# Substitutions in a minibinder against cytochrome c-551

The target is cytochrome c-551 from Pseudomonadota.

Target sequence: MTRTLSIRQALTVAALASATLFSSSAFAFDAAAADATLRREGCFKCHAADRKKDGPTYREVAARYKGKPDAEKRLLTHITTGEKAKFADGHEEDHKIIKTKDVNEIKNAIQWILSL

Starting minibinder sequence: SPPPGQLSDEVLIVALVEAVDNNLNLDFDQWIRDRAAQGQQIPPEMQRELRDIFDRARRRARAAAQ

Every structure and effect described here comes from computational prediction, and none has been measured.

## E10F

Binder E10, in helix 1, lies against target K73 and L76, close to the like charge of target E72. For E10F, the predicted binding verdict is strongly unfavorable.

The ring reaches target L76, V103, I106, K107 and I110 but leaves K73. Those hydrophobic contacts look attractive, yet losing an acid beside K73 and accommodating a bulky ring may cost more. The starting design remains the parent.

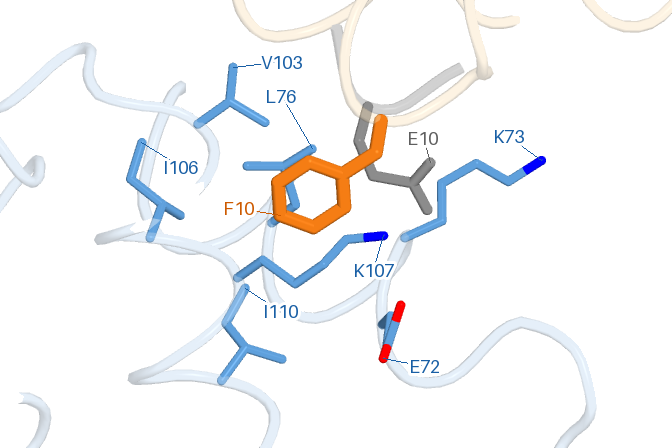
E10F with target E72, K73, L76, V103, I106, K107 and I110, showing the old side chain in gray, the new in orange and target residues in blue. Each close-up shows one of several predicted models, with close polar atoms joined by dashes; the discussion ignores those that don't recur across predictions.

## R56L

Binder R56, in helix 3, rests on a target loop, hydrogen bonding to T81 and forming a salt bridge with E83. With R56L, predicted binding is diminished.

Leucine still touches both residues but can make neither polar interaction, which probably explains the loss. The parent stays.

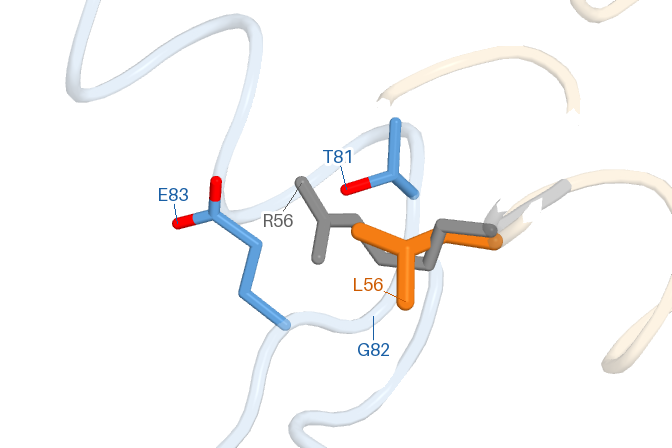
R56L with target T81, G82 and E83.

## E10K + V11A

Binder E10 sits by target E72, K73 and L76, while its neighbor V11 meets target V103. Swapping in E10K + V11A is expected to leave a much weaker binder.

The design has no reliable placement on the target and is dropped. Lysine could repel target K73, and alanine offers V103 less hydrophobic surface, but their effects cannot be separated.

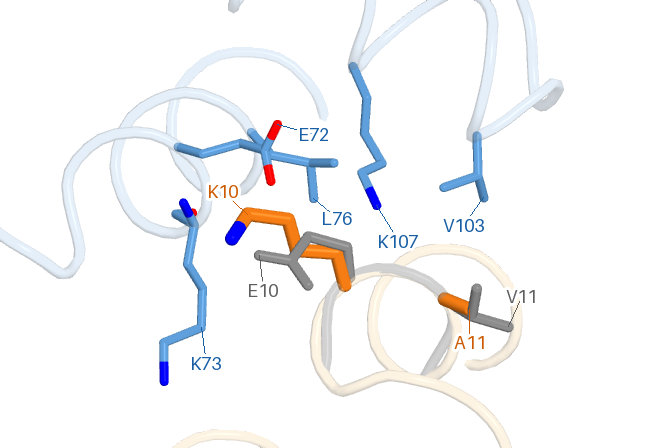
E10K + V11A laid onto the parent's pose, with target E72, K73, L76, V103 and K107.

## V17I

Binder V17, in helix 1, only grazes target T80, T81 and K101. V17I is predicted to make a worse binder.

Isoleucine's extra carbon brings it against target T80. The contacts do not explain the decline, though room here may be limited. Valine is retained.

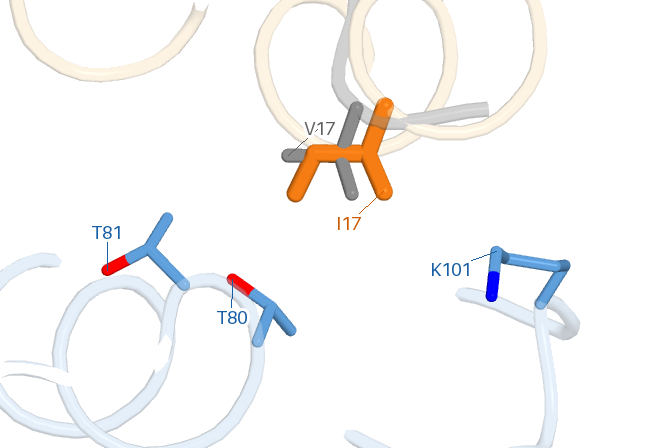
V17I with target T80, T81 and K101.

## M46D

Consider M46D, in binder helix 3, where methionine makes only glancing contact with target K73. Relative to the parent, predicted affinity is sharply lowered.

An acid near a lysine sounds reasonable, but no dependable complex emerges. So faint a contact hardly accounts for this. Methionine may support the binder's own fold, and aspartate is poorly suited to helices. The parent is unchanged.

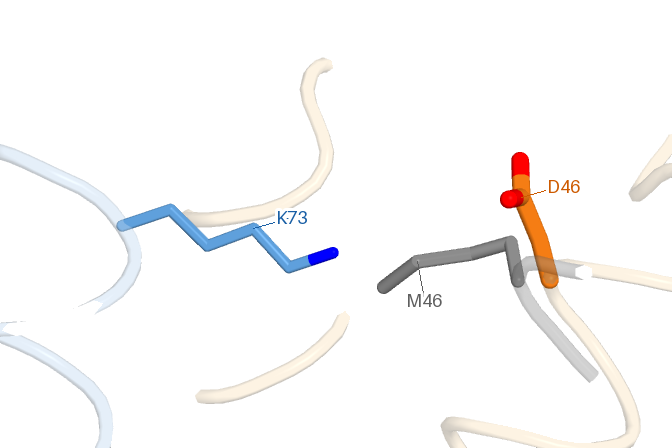
M46D with target K73.

## D21G + I53L

Binder D21, in helix 1, forms a salt bridge with target K101, and I53, in helix 3, covers target T77 and T81. In a word, the prediction for D21G + I53L is worse.

Glycine makes no lasting contact, and leucine keeps T77 but loses T81. Binder R60 gains a hydrogen bond to the backbone of target H95, evidently without compensating. Either lost contact could matter, as could glycine's tendency to loosen a helix. Neither substitution is kept.

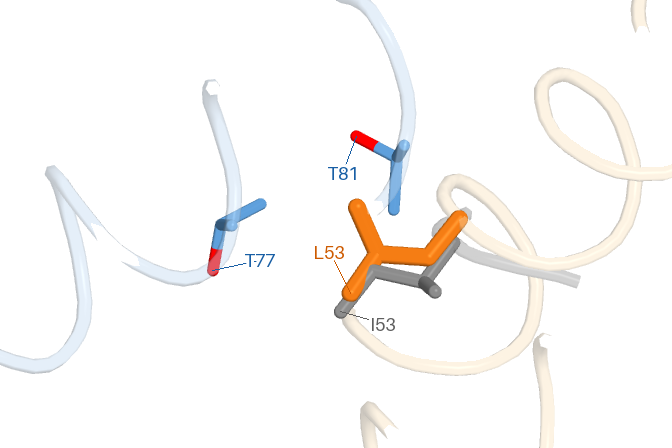
I53L with target T77 and T81.

## I13Y + E18Y

In binder helix 1, I13 nestles against target K73 and L76, and E18 lies along target K101. The computed verdict on binding for I13Y + E18Y is very unfavorable.

The binder's position becomes uncertain. A ring may crowd the space at position 13, and removing the acid at 18 may weaken attraction to K101, but this pair cannot tell us which matters. The parent stands.

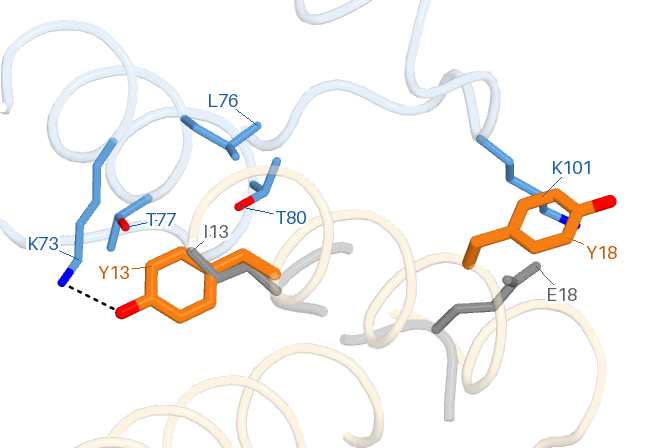
I13Y + E18Y with target K73, L76, T77, T80 and K101.

## I13T

Here I13T is examined, changing only the binder isoleucine that meets target K73 and L76. Modelled binding is greatly diminished.

No convincing bound arrangement remains. Threonine is branched like isoleucine but smaller and polar, so it probably covers L76 and the hydrocarbon stem of K73 poorly. Isoleucine stays.

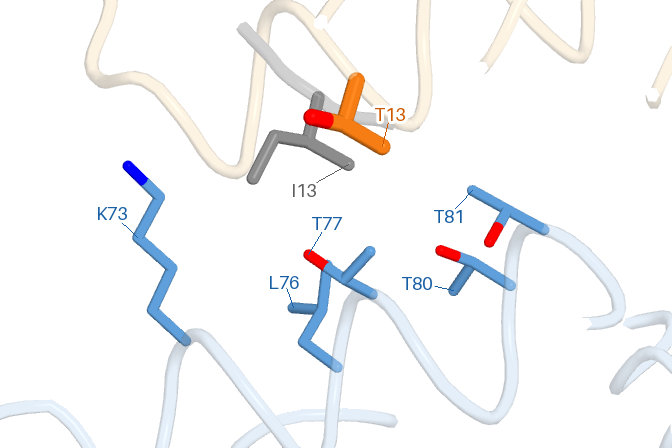
I13T with target K73, L76, T77, T80 and T81.

## V14N

Binder V14, in helix 1, fits among target L76, K101 and V103. Introducing V14N leaves what is predicted to be a far weaker binder.

The model cannot settle on a bound position. Asparagine likely pays to shed water in this largely hydrophobic spot without finding good hydrogen bond partners. It is not carried forward.

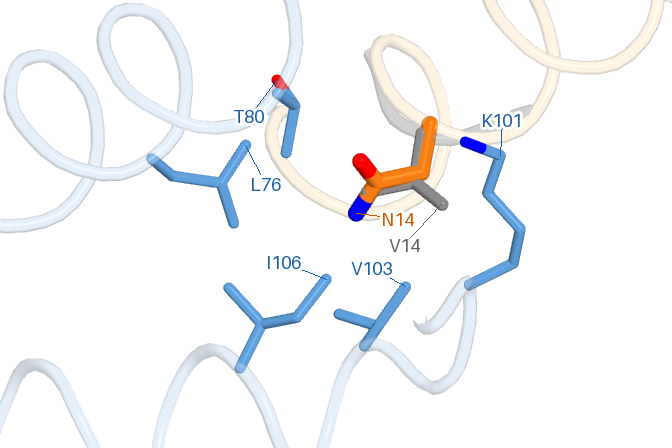
V14N laid onto the parent's pose, with target L76, T80, K101, V103 and I106.

## R60Y

Binder R60, in helix 3, contacts target D94 and I97, with a salt bridge to D94 and a hydrogen bond to the backbone of target G82. By prediction, R60Y is a better binder.

Tyrosine gives up both polar interactions, stays against D94 and I97, and hydrogen bonds to the I97 backbone. Binder V17 also settles onto target T81. A rigid ring with a polar tip plausibly suits a loop offering both a hydrophobic side chain and accessible backbone. This design becomes the parent.

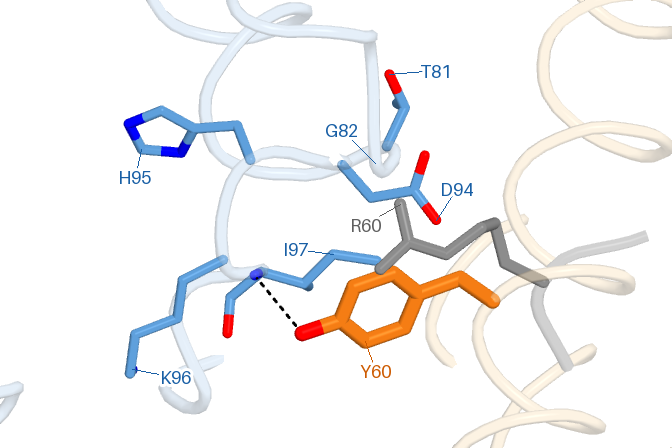
R60Y with target T81, G82, D94, H95, K96 and I97.

## D21Q + E49Q

Consider D21Q + E49Q. Binder D21 forms a salt bridge with target K101, and E49, in helix 3, forms another with target K73. Relative to the R60Y parent, predicted affinity is raised.

Each glutamine hydrogen bonds to the same lysine as its predecessor, while binder V14 loses contact with target L76. Neutral amides may satisfy these lysines at a lower cost in shedding water, although neither substitution can be credited alone. The new parent carries R60Y + D21Q + E49Q.

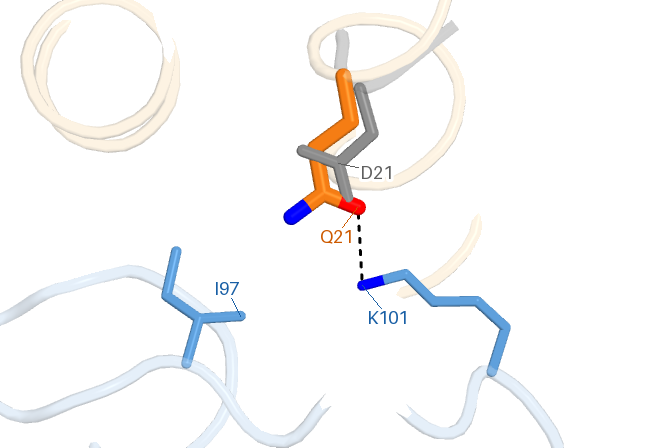
D21Q with target I97 and K101.

## Q21Y + R59N

Binder Q21 hydrogen bonds to target K101. Binder R59, in helix 3, forms a salt bridge with target D94, near the like charge of target K84. Summed up briefly, the prediction for Q21Y + R59N is much worse.

There is no trustworthy pose to inspect. Tyrosine may fit poorly beside K101, and asparagine cannot preserve the salt bridge, so either could be responsible. Both are discarded.

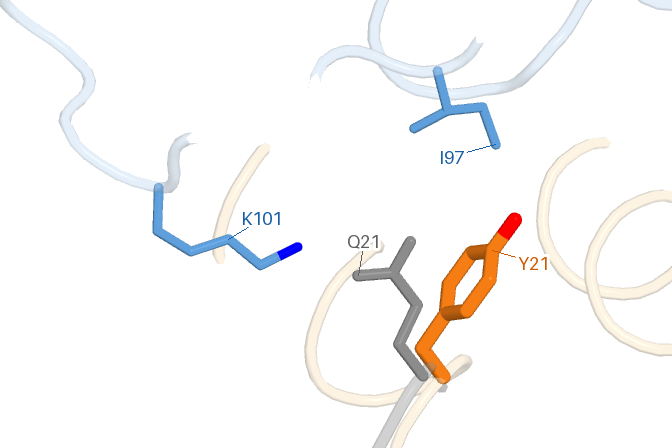
Q21Y with target I97 and K101.

## V17S

In the current parent, binder V17 rests against target T81. Looking at V17S, the predicted effect on binding is unfavorable.

Serine hydrogen bonds to the backbone of target T80, and binder V14 regains target L76. However, binder Q21 loses its hydrogen bond to target K101, and binder R56 loses its bond to the target T81 backbone. Valine may act as a spacer that keeps these other contacts aligned, and it is retained.

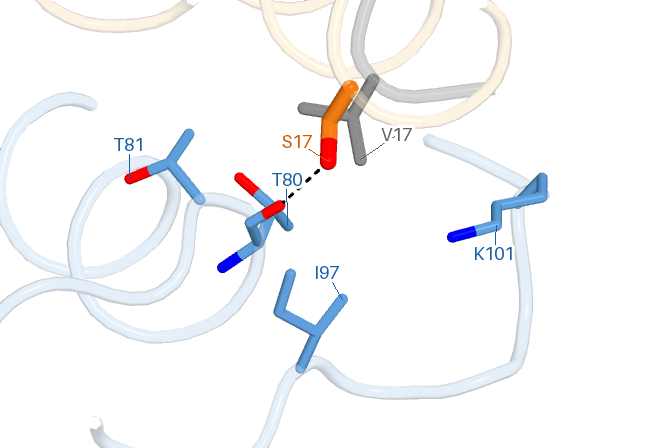
V17S with target T80, T81, I97 and K101.

## E10I + I13M

Binder E10 now touches target K107 as well as K73 and L76, still near E72, while binder I13 adjoins K73 and L76. With E10I + I13M, computed binding is severely diminished.

The complex is no longer well defined. As with the other replacements of E10, an acid disappears from beside target lysine, but flexible methionine might also fit less snugly than I13. The parent is kept.

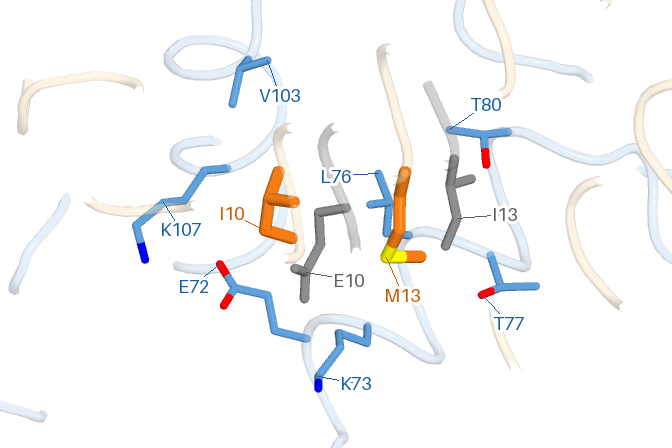
E10I + I13M with target E72, K73, L76, T77, T80, V103 and K107.

## V17I

V17I is now applied to the parent carrying R60Y + D21Q + E49Q, in which binder V17 contacts target T81. The swap is expected to give a much weaker binder.

This time no credible docking is found, and the penalty exceeds that in the starting design. With valine already seated against the target, there may be even less room for another carbon. Alongside V17S, this suggests a narrow preference for valine's size and shape, so V17 stays.

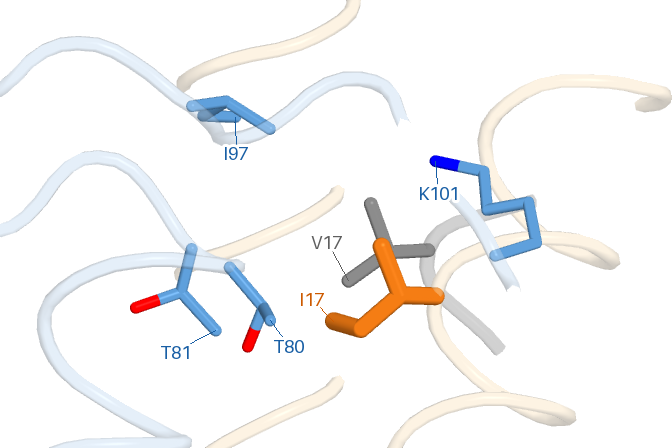
V17I with target T80, T81, I97 and K101.

## Q49R + R56H

Binder Q49 hydrogen bonds to target K73. Binder R56 lies across target T81, G82 and E83, hydrogen bonding to T81 through both side chain and backbone and forming a salt bridge with E83. Q49R + R56H is predicted to be a far worse binder.

Its placement is too uncertain to assign contacts. Arginine at 49 could repel K73, while the shorter, mostly neutral histidine is unlikely to reproduce R56's network. The blame cannot be divided, and neither is adopted.

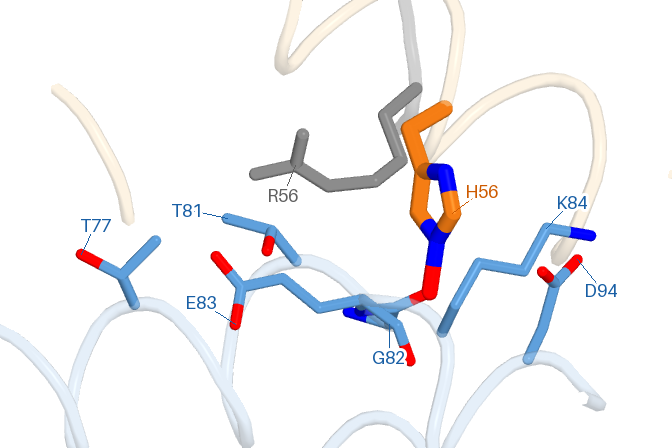
R56H with target T77, T81, G82, E83, K84 and D94.

## E18Y

Consider E18Y alone, replacing the binder glutamate that lies along target K101. Relative to the parent, predicted affinity is greatly lowered.

The binder finds no well-supported position. Glutamate may supply useful attraction to K101 even without a defined salt bridge, or the ring may simply not fit. E18Y could therefore have contributed to the earlier I13Y + E18Y result, though that does not clear I13Y. Glutamate remains.

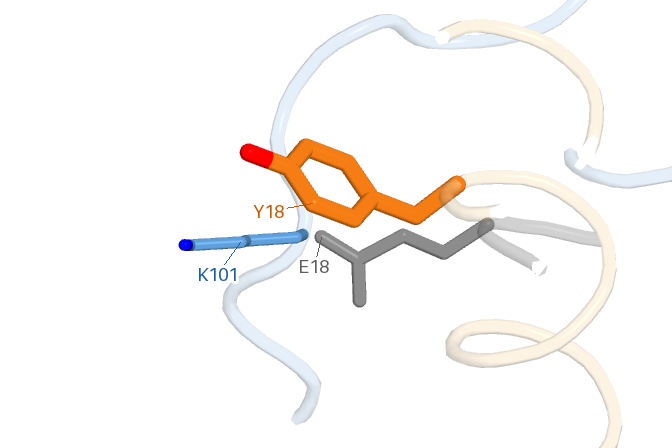
E18Y with target K101.

## I53F

Binder I53 sits over target T77 and T81. In short, the prediction for I53F is far worse.

Phenylalanine touches both threonines, but its neighbors suffer. Binder R56 loses contact with target G82 and its hydrogen bond to the T81 backbone, and binder Y60 loses its bond to the target I97 backbone. The larger ring probably nudges helix 3 away from these loops. The parent is retained.

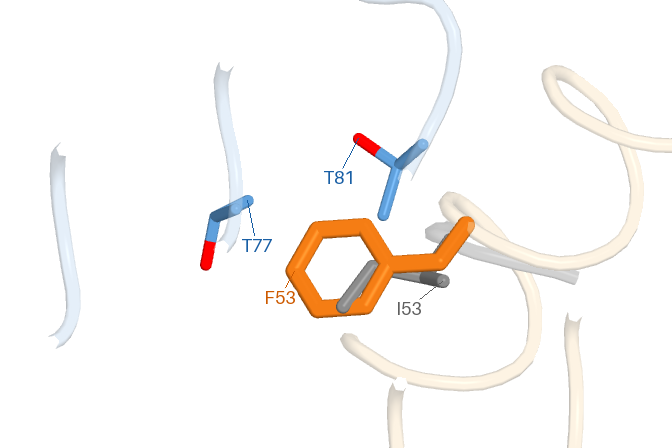
I53F with target T77 and T81.

## The best design: D21Q + E49Q + R60Y

The best design carries D21Q + E49Q + R60Y. It is predicted to bind far better than the starting design, and its interface is modelled with confidence.

Final sequence: SPPPGQLSDEVLIVALVEAVQNNLNLDFDQWIRDRAAQGQQIPPEMQRQLRDIFDRARRYARAAAQ

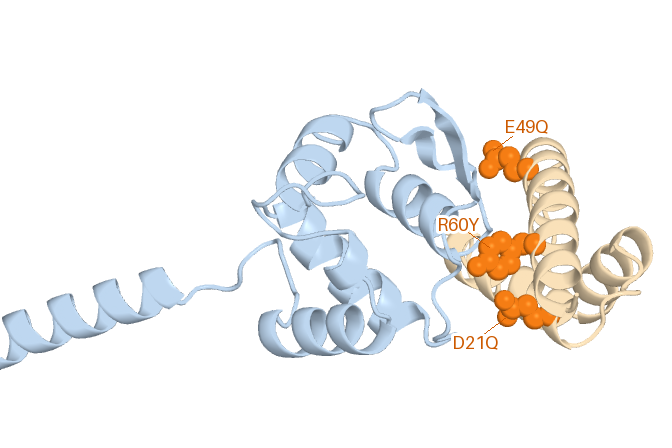
The whole final complex, with the target in pale blue, the binder in pale orange and side chains that differ from the start as orange spheres.

## What this target wants from a binder

Along binder helix 1, the predictions favor compact hydrophobic side chains: I13 against target K73 and L76, V14 against target K101 and V103, and V17 against target T81. Polar replacements fare poorly at all three, and even isoleucine appears too large at 17. Binder V11 also meets target V103, but is never changed alone.

Around this patch, the favored design keeps acids near target lysines, with binder D9 (never varied) and E10 by K73, and E18 by K101. At binder positions 21 and 49, glutamines that hydrogen bond to K101 and K73 are preferred as a pair to the original acids.

Along helix 3, the predictions favor isoleucine at 53 over target T77 and T81, arginine at 56 for target T81 and E83, and tyrosine at 60 against target D94, K96 and I97, with a hydrogen bond to the I97 backbone. Binder R59 keeps its salt bridge to target D94, though its separate value is untested.

The predictions argue against aromatic rings at binder positions 10, 18 and 53, leucine at 56 and aspartate at 46. Positive charges facing target K73 also look risky, although they appear only in paired substitutions. Above all, they favor side chains that fit while preserving their neighbors' hydrogen bonds to the target's loops.